User: The target is a flavin reductase-like domain-containing protein from Mycoplasmatota, possibly just one domain of it, and the binder is a 77-residue minibinder.

Target sequence: MTLHAFNAGCNIIGVRKNETNYGMCCAWAQMLDYDRIGMLLGAQSKTGSILAPGDIVGVSALAAGQKAIADRLGDGHSGKIDKFSTVLHTIESTAILVDGARVKMICEVVDVMRLPAIEADRFVVMKVRRFEQDEKRDFLSAYYD

Starting binder: SRFLDRALSLLREPGEESNTKDRIRAIFAVMGQLQEMIQSAPGEEDDEEIEELREMKRELYEELIEIARDNERRRQN

Computed backbone of the complex, before any changes:
Amino acid sequence: MTLHAFNAGCNIIGVRKNETNYGMCCAWAQMLDYDRIGMLLGAQSKTGSILAPGDIVGVSALAAGQKAIADRLGDGHSGKIDKFSTVLHTIESTAILVDGARVKMICEVVDVMRLPAIEADRFVVMKVRRFEQDEKRDFLSAYYD
Amino acid sequence: SRFLDRALSLLREPGEESNTKDRIRAIFAVMGQLQEMIQSAPGEEDDEEIEELREMKRELYEELIEIARDNERRRQN
């Protein structure tokens, strides 16, 4: 079964690290190869800055109907300790997965890089260790507008 | 496609730091388009044309990695 991880939507990266849940919505996600994905995580969230090679994280490409989850993880609710407290989710080891997502992936961080001219962001390359995809659900479409 | 042609044209321009940001954006855009083409092809994963698209993506990925590695070396000097 071939992984088709993304389709121009909103993608939630989530990880439990140092007893804290970190997560953000990211639209800048690409499949790099059969089992590799890259995400450009914006500096507005701490998520990119706490990731390191070897970390196990969850990546969920949201399904149609999950816009409220995208809004929850993508806005500036900086006052909450746990952004996932109002989101149905599953934690496997340190990976946080959004229940009902079109695609759910357990990933290992391979590299965390800074690119010239956008050095505040983190380009995170991950190996997909395991995935589930619900081909009967549509991806949440791009919602920036 | 004209979008793919325009993005590939940006990748061919040598440049300064400002052109570097445009190049990174173009690489992301082209990779996304290639992936969409791959995903639109029905059930033919061993198809030669699909494999060519994947090879193009790998070349772009390798370029992104090299850009990042060059940046890191520059920062350490």

What is the site like?

Advisor: The binder's second and third helices lie across target strands bearing Gln30, Met31, Leu32, Asp33, Met113 and Phe123. Target loops add His4, Trp28, Tyr34 and the stretch from Arg114 to Glu119. Much of this surface is nonpolar, with polar and charged groups among it. All the structures and binding outcomes here come from computation, with none measured.

User: What does Gln35→Met do in the binder's second helix?

Advisor: This variant is expected to be a weaker binder, so the starting design remains the baseline. Both side chains rest against the target's Met31. Methionine adds no contact and gives up a polar tip, which may suit this spot better.

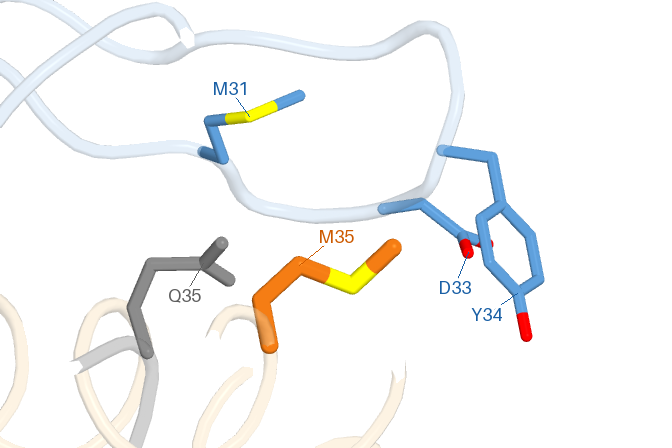
Gln35→Met beside target Met31, Asp33 and Tyr34, with the old side chain gray, the new one orange and target residues blue. The close-ups each come from a single predicted structure, whose polar contacts are dashed; a bond that most other predictions lack is treated as absent in the text.

User: And Phe28→His, in the same helix?

Advisor: Predicted binding is about the same, and Phe28 stays. Phenylalanine lies against target Trp28, Gln30 and Phe123. Histidine loses Phe123 but hydrogen-bonds to Gln30, so polar bonding may make up for the lost nonpolar contact.

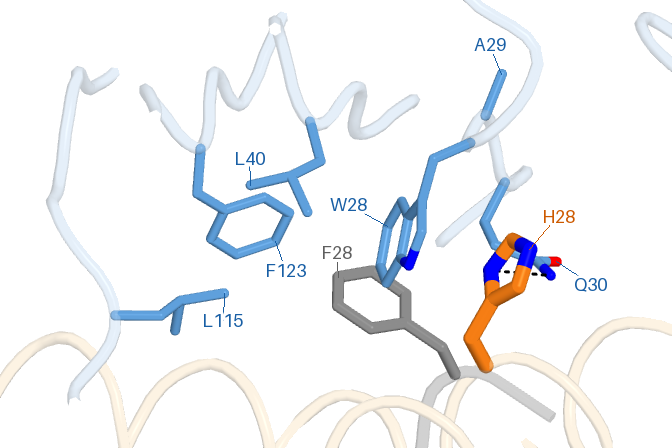
Phe28→His among target Trp28, Gln30 and Phe123.

User: What about Arg58→Lys/Ala68→Pro, in the third helix?

Advisor: A much weaker binder is expected, and the pair is dropped. In the baseline, Arg58 forms a salt bridge with target Asp33, and Ala68 sits against target Met113. The variant has no reliable placement on the target. Lysine keeps the charge while proline tends to disrupt helices, making proline the likelier cause, though neither is tested alone.

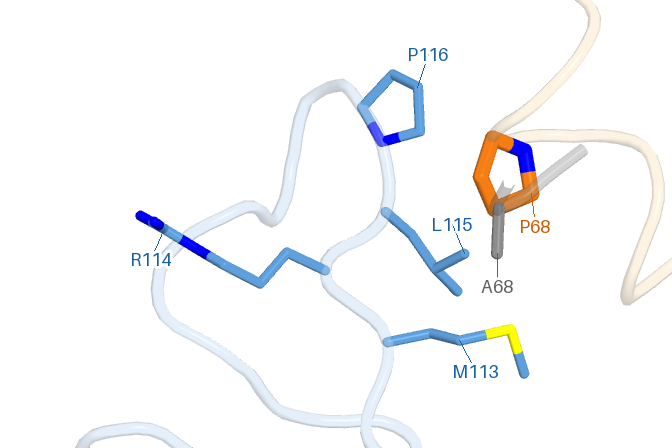
Ala68→Pro near target Met113, Arg114, Leu115 and Pro116.

User: How does Ile67→Met fare?

Advisor: It is expected to be a stronger binder and becomes the baseline. Both residues touch target Pro116 from the third helix, so the contacts alone don't explain the gain. Flexible, unbranched methionine may fit the proline ring more comfortably.

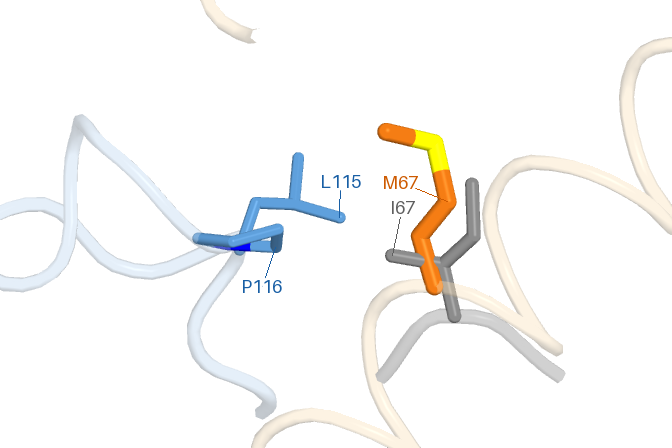
Ile67→Met beside target Leu115 and Pro116.

User: What happens with Gln35→Glu/Gln39→Ala?

Advisor: The prediction is a stronger binder, and both changes carry forward. Glu35 keeps the contact with target Met31 and adds a hydrogen bond to target His4, which Ala39 touches just as glutamine did. The binder's Gly32 loses a backbone hydrogen bond to target Gln30. A carboxylate is a good partner for histidine, and alanine may leave it room, but their contributions can't be separated.

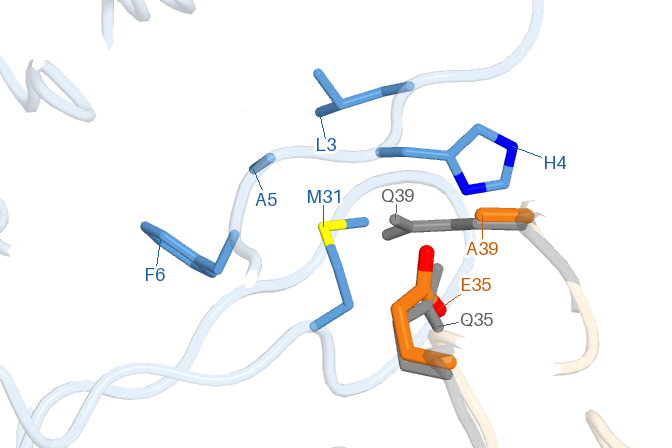
Gln35→Glu/Gln39→Ala near target His4, Ala5, Phe6 and Met31.

User: And Ala39→Val from there?

Advisor: That is expected to be a weaker binder, so Ala39 stays. Valine meets the same target residue, His4, and gains no new partner. Its branched side chain may crowd the histidine or suit the helix less well.

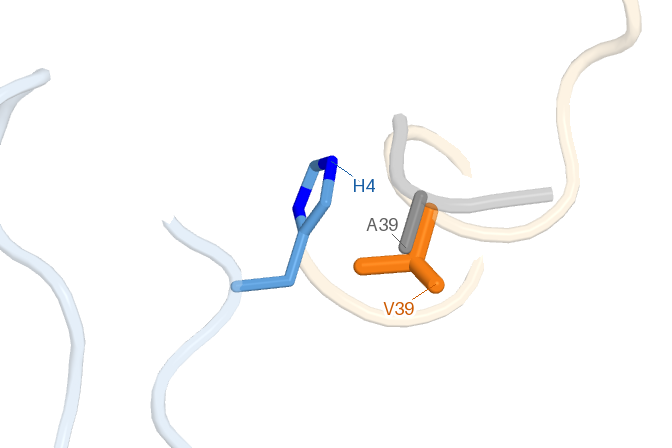
Ala39→Val beside target His4.

User: What of Lys21→Thr/Met31→Asn/Ala68→Leu?

Advisor: This variant is expected to bind far more weakly and is set aside. In the baseline, Lys21 touches target Ile118, the binder's Met31 touches target Gln30 and Leu32, and Ala68 meets target Met113. No dependable complex emerges for the variant. Shorter polar residues in the second helix could lose packing, and leucine could be too bulky at 68.

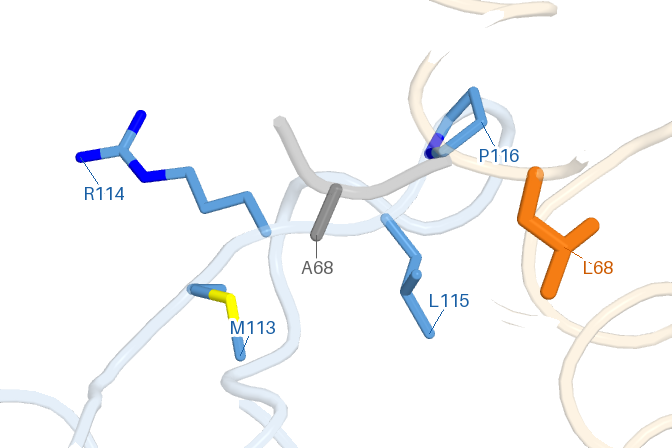
Ala68→Leu laid onto the earlier design's pose, near target Met113, Leu115 and Pro116.

User: How about Arg25→Phe/Met31→Leu/Pro42→Asp?

Advisor: These second-helix changes give what is expected to be a stronger binder, the new baseline. Arg25 lay against target Trp28, whereas Phe25 also reaches Leu40 and Ile118, a nonpolar cluster well suited to an aromatic ring. Leu31 keeps target Gln30 but loses Leu32. Asp42 hydrogen-bonds to target His4, where proline had no lasting contact. Any of the three could contribute.

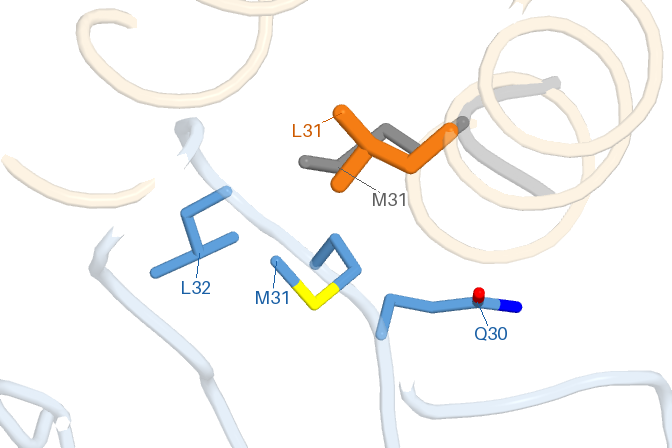
Met31→Leu beside target Gln30, Met31 and Leu32.

User: What does Glu51→Asp do?

Advisor: Expected binding is essentially unchanged, and Glu51 stays. Although this third-helix residue hydrogen-bonds to target Tyr34 in the starting design, neither acid holds a steady contact here, which may be why shortening it matters little.

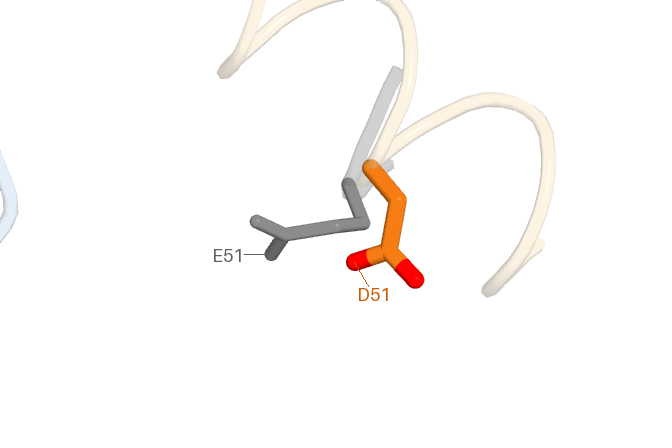
Glu51→Asp, with no target residue close enough to be drawn.

User: And Asp42→Asn/Tyr61→Glu/Arg74→Tyr?

Advisor: The variant is expected to be a much weaker binder and is not kept. In the baseline, Asp42 bonds to target His4, Tyr61 rests on target Leu32 and Val125, and Arg74 only grazes target Pro116. The variant's position is too uncertain to read contacts from. Putting a charge against that leucine and valine is a plausible cause, though not an isolated one.

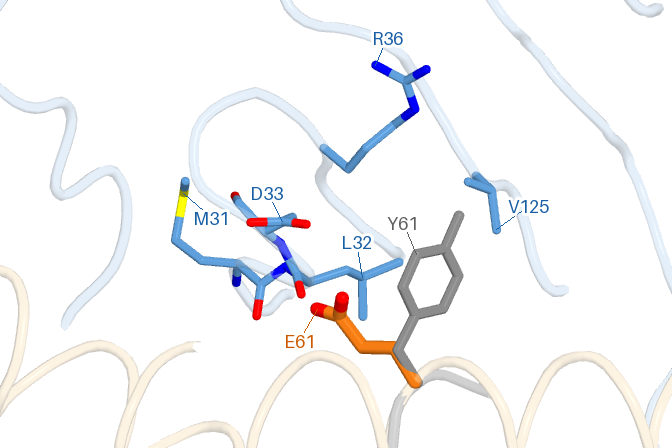
Tyr61→Glu laid onto the earlier design's pose, near target Leu32, Asp33 and Val125.

User: What about Lys21→Asp/Glu36→Ser/Asp42→Asn?

Advisor: It should bind about as well, by prediction, and the baseline stands. Asp21 only brushes target Ala117 and Ile118, where lysine packed against Ile118. Ser36 loses a faint contact with target Asn7, Asn42 loses the bond to target His4, and the binder's Ile24 slips off target Pro116. These contacts seem dispensable here, which also suggests Asp42→Asn was not the main problem in the previous variant.

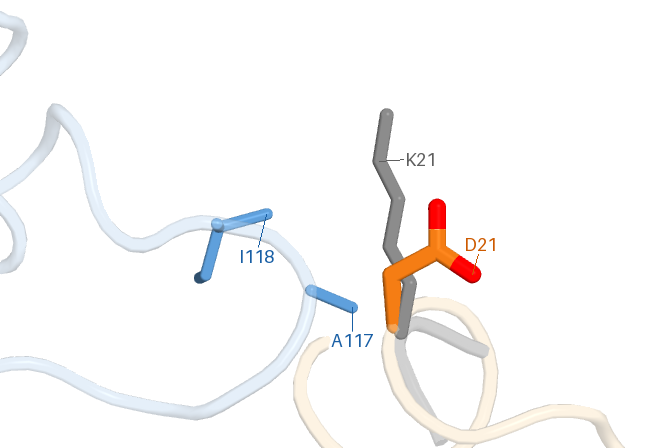
Lys21→Asp beside target Ala117 and Ile118.

User: How does Glu36→Leu/Ala68→Arg turn out?

Advisor: A far weaker binder is expected, so neither change stays. Glu36 only skims target Asn7, while Ala68 nestles against target Met113, and the variant finds no convincing pose. Since position 36 tolerated serine, suspicion falls more on arginine, a long charged side chain in a nonpolar spot. Still, every replacement of Ala68 has come with other changes.

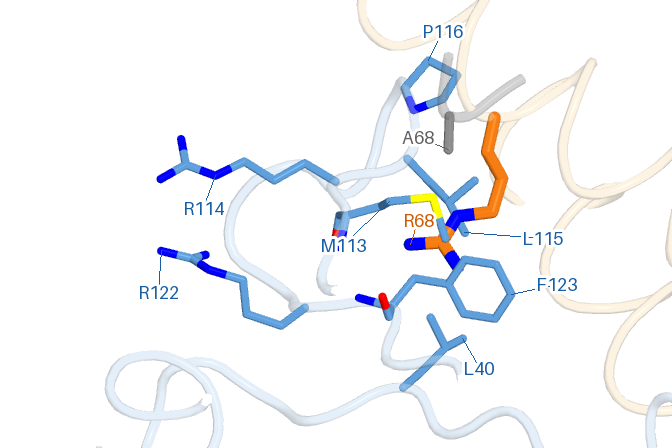
Ala68→Arg laid onto the earlier design's pose, near target Met113, Arg114 and Phe123.

User: And Lys57→Phe/Tyr61→Gln/Asn71→His, all in the third helix?

Advisor: This too is expected to be a much weaker binder, and it is discarded. In the baseline, Lys57 and Asn71 hydrogen-bond to the target backbone at Met31 and Arg114 respectively, and Tyr61 covers target Leu32 and Val125. With no trustworthy structure for the variant, the cause is open, but the tyrosine ring is again missing.

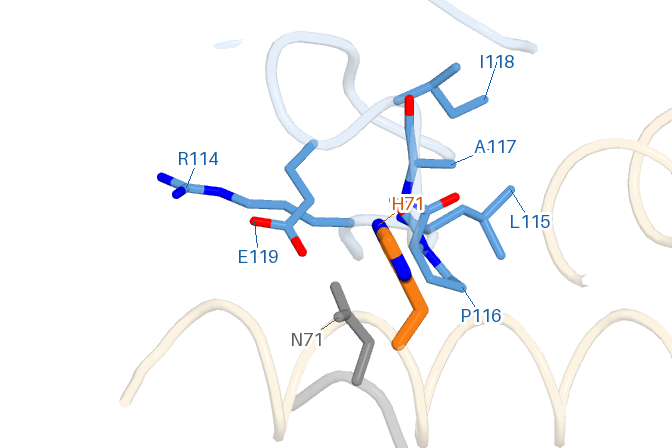
Asn71→His laid onto the earlier design's pose, near target Arg114, Pro116 and Glu119.

User: What comes of Leu8→Arg/Pro14→Val/Arg54→Phe?

Advisor: It is expected to be a stronger binder and takes over as the baseline. Positions 8 and 14, in the first helix, have no steady target contact before or after. Arg54 only skirted target Thr2, His4, Asp33 and Tyr34, while Phe54 settles against Tyr34, and the binder's Lys57 gains contact with target Leu32. Ring-to-ring packing may help, but so might indirect effects from the first helix.

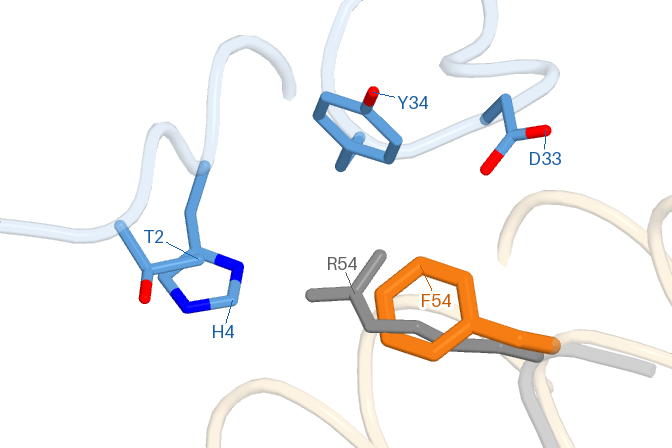
Arg54→Phe near target Thr2, His4, Asp33 and Tyr34.

User: What does Tyr61→Asn do alone?

Advisor: The predicted result is a much weaker binder, so Tyr61 stays. Asparagine keeps target Leu32 and hydrogen-bonds to the backbone of target Met31, but loses Val125. Elsewhere, the binder's Phe28 loses its hold on target Gln30 and Glu35 its bond to target His4, although Glu72 gains a bond to the backbone of target Arg114. The large ring seems to seat the wider interface in a way new hydrogen bonds don't replace.

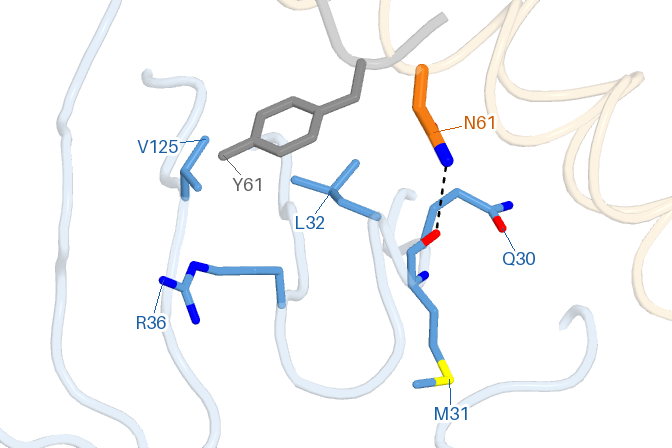
Tyr61→Asn near target Met31, Leu32 and Val125.

User: And Gly43→Ala/Lys57→Ala/Glu62→Arg?

Advisor: A stronger binder is expected, and all three enter the baseline. Positions 43 and 62 have no lasting target contact either way. Ala57 gives up lysine's bond to the backbone of target Met31 and most of its contact with Leu32. Meanwhile the binder's Leu31 reaches target Leu32, and Glu35 trades target His4 for backbone hydrogen bonds at Ala5 and Phe6. Binder Thr20 loses target Ala117, and Phe28 a backbone bond to target Gln30. The smaller residue may let the binder resettle, or Ala43 may steady its helix.

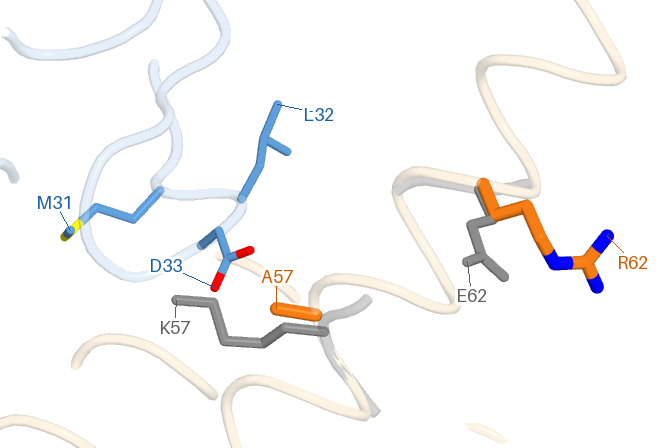
Lys57→Ala/Glu62→Arg near target Met31, Leu32 and Asp33.

User: How about Phe25→His/Ala29→Val/Arg74→Tyr?

Advisor: This variant is expected to be a far weaker binder and is left behind. His25 keeps target Trp28 but loses Leu40 and Ile118. Position 29 still only grazes target Trp28, and 74 makes no steady contact. The binder also shifts, with Glu35 moving from the target backbone at Ala5 and Phe6 to that of Met31. Poorer coverage of the nonpolar cluster is a reasonable but unproven explanation.

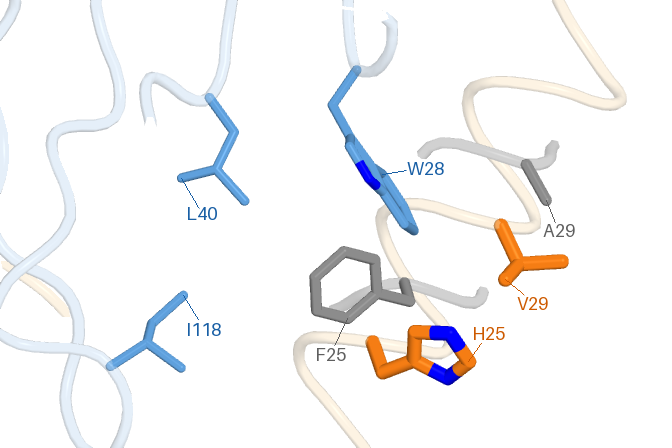
Phe25→His/Ala29→Val near target Trp28, Leu40 and Ile118.

User: What happens with Phe54→Val/Asn71→Arg/Arg75→Gln?

Advisor: It is expected to be neither a stronger nor a weaker binder, so the baseline holds. Val54 keeps target Asp33 and Tyr34 but loses Thr2 and Met31. Arg71 preserves the backbone bond to target Arg114, loses a hydrogen bond to Glu119 and brings a positive charge near Arg114, while Gln75 removes one. Binder Glu36 gains a bond to target His4. Gains and losses may cancel.

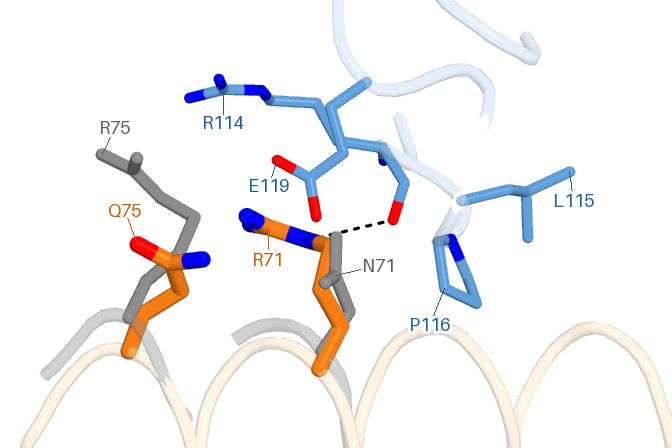
Asn71→Arg/Arg75→Gln near target Arg114, Pro116 and Glu119.

User: And Asp42→Leu/Arg58→Met/Tyr61→Met?

Advisor: The expectation is a much weaker binder, and none of these is kept. Leu42 touches target His4 in place of aspartate's hydrogen bond to Thr2. Met58 lies against target Leu32 and Asp33 without the salt bridge. Met61 keeps target Leu32 but trades Arg36 and Val125 for Gln30 and Phe123. Binder Phe25 loses target Leu40, and Phe28 loses target Gln30 and Phe123. New nonpolar contacts apparently don't make up for the ring and polar bonds given up.

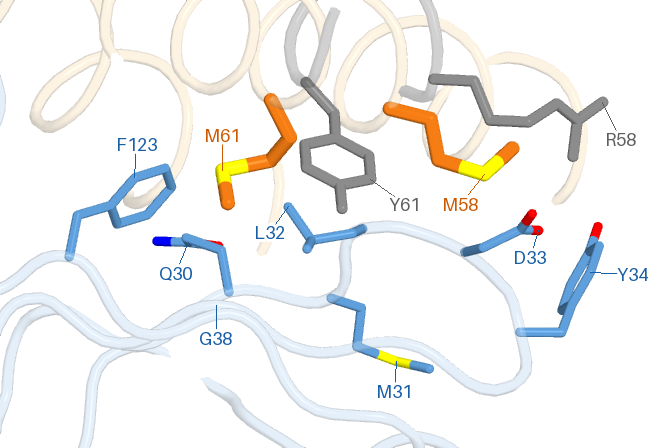
Tyr61→Met/Arg58→Met near target Gln30, Leu32, Asp33 and Phe123.

User: Which design is best overall?

Advisor: The baseline reached with Gly43→Ala/Lys57→Ala/Glu62→Arg. It is expected to be a much stronger binder than the starting design, and its interface is predicted with confidence.

Final binder: SRFLDRARSLLREVGEESNTKDRIFAIFAVLGQLEEMIASADAEEDDEEIEELFEMARELYRELIEMARDNERRRQN

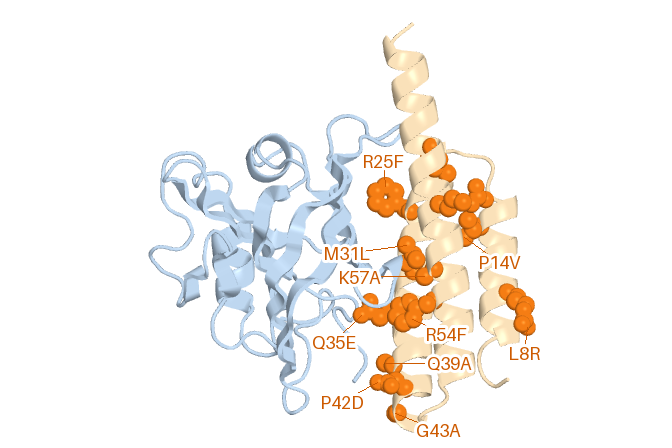
The whole final complex, with the target pale blue, the binder pale orange and side chains that differ from the start as orange spheres.

User: So what does this target want from a binder?

Advisor: The predictions favor aromatic rings on its nonpolar patches. The clearest case is binder Tyr61, over target Leu32, Arg36 and Val125, since every variant replacing it is expected to bind much more weakly. Phe25 against target Trp28, Leu40 and Ile118 is also favored, though only tested in combination. There is more latitude at Phe28, where histidine does about as well, and at Phe54, where valine is tolerated alongside other changes.

They also favor methionine at 67 against target Pro116, and alanine at 39 beside target His4 and at 68 against target Met113. Polar contacts in the best design include Glu35 with the backbone of target Ala5 and Phe6, Arg58 with target Asp33, and Asn71 with the backbone of target Arg114, though none is shown to be essential alone.

The predictions argue against losing the ring at 61, methionine at 35 and valine at 39. Less directly, they discourage histidine at 25, and proline or bulky side chains at 68.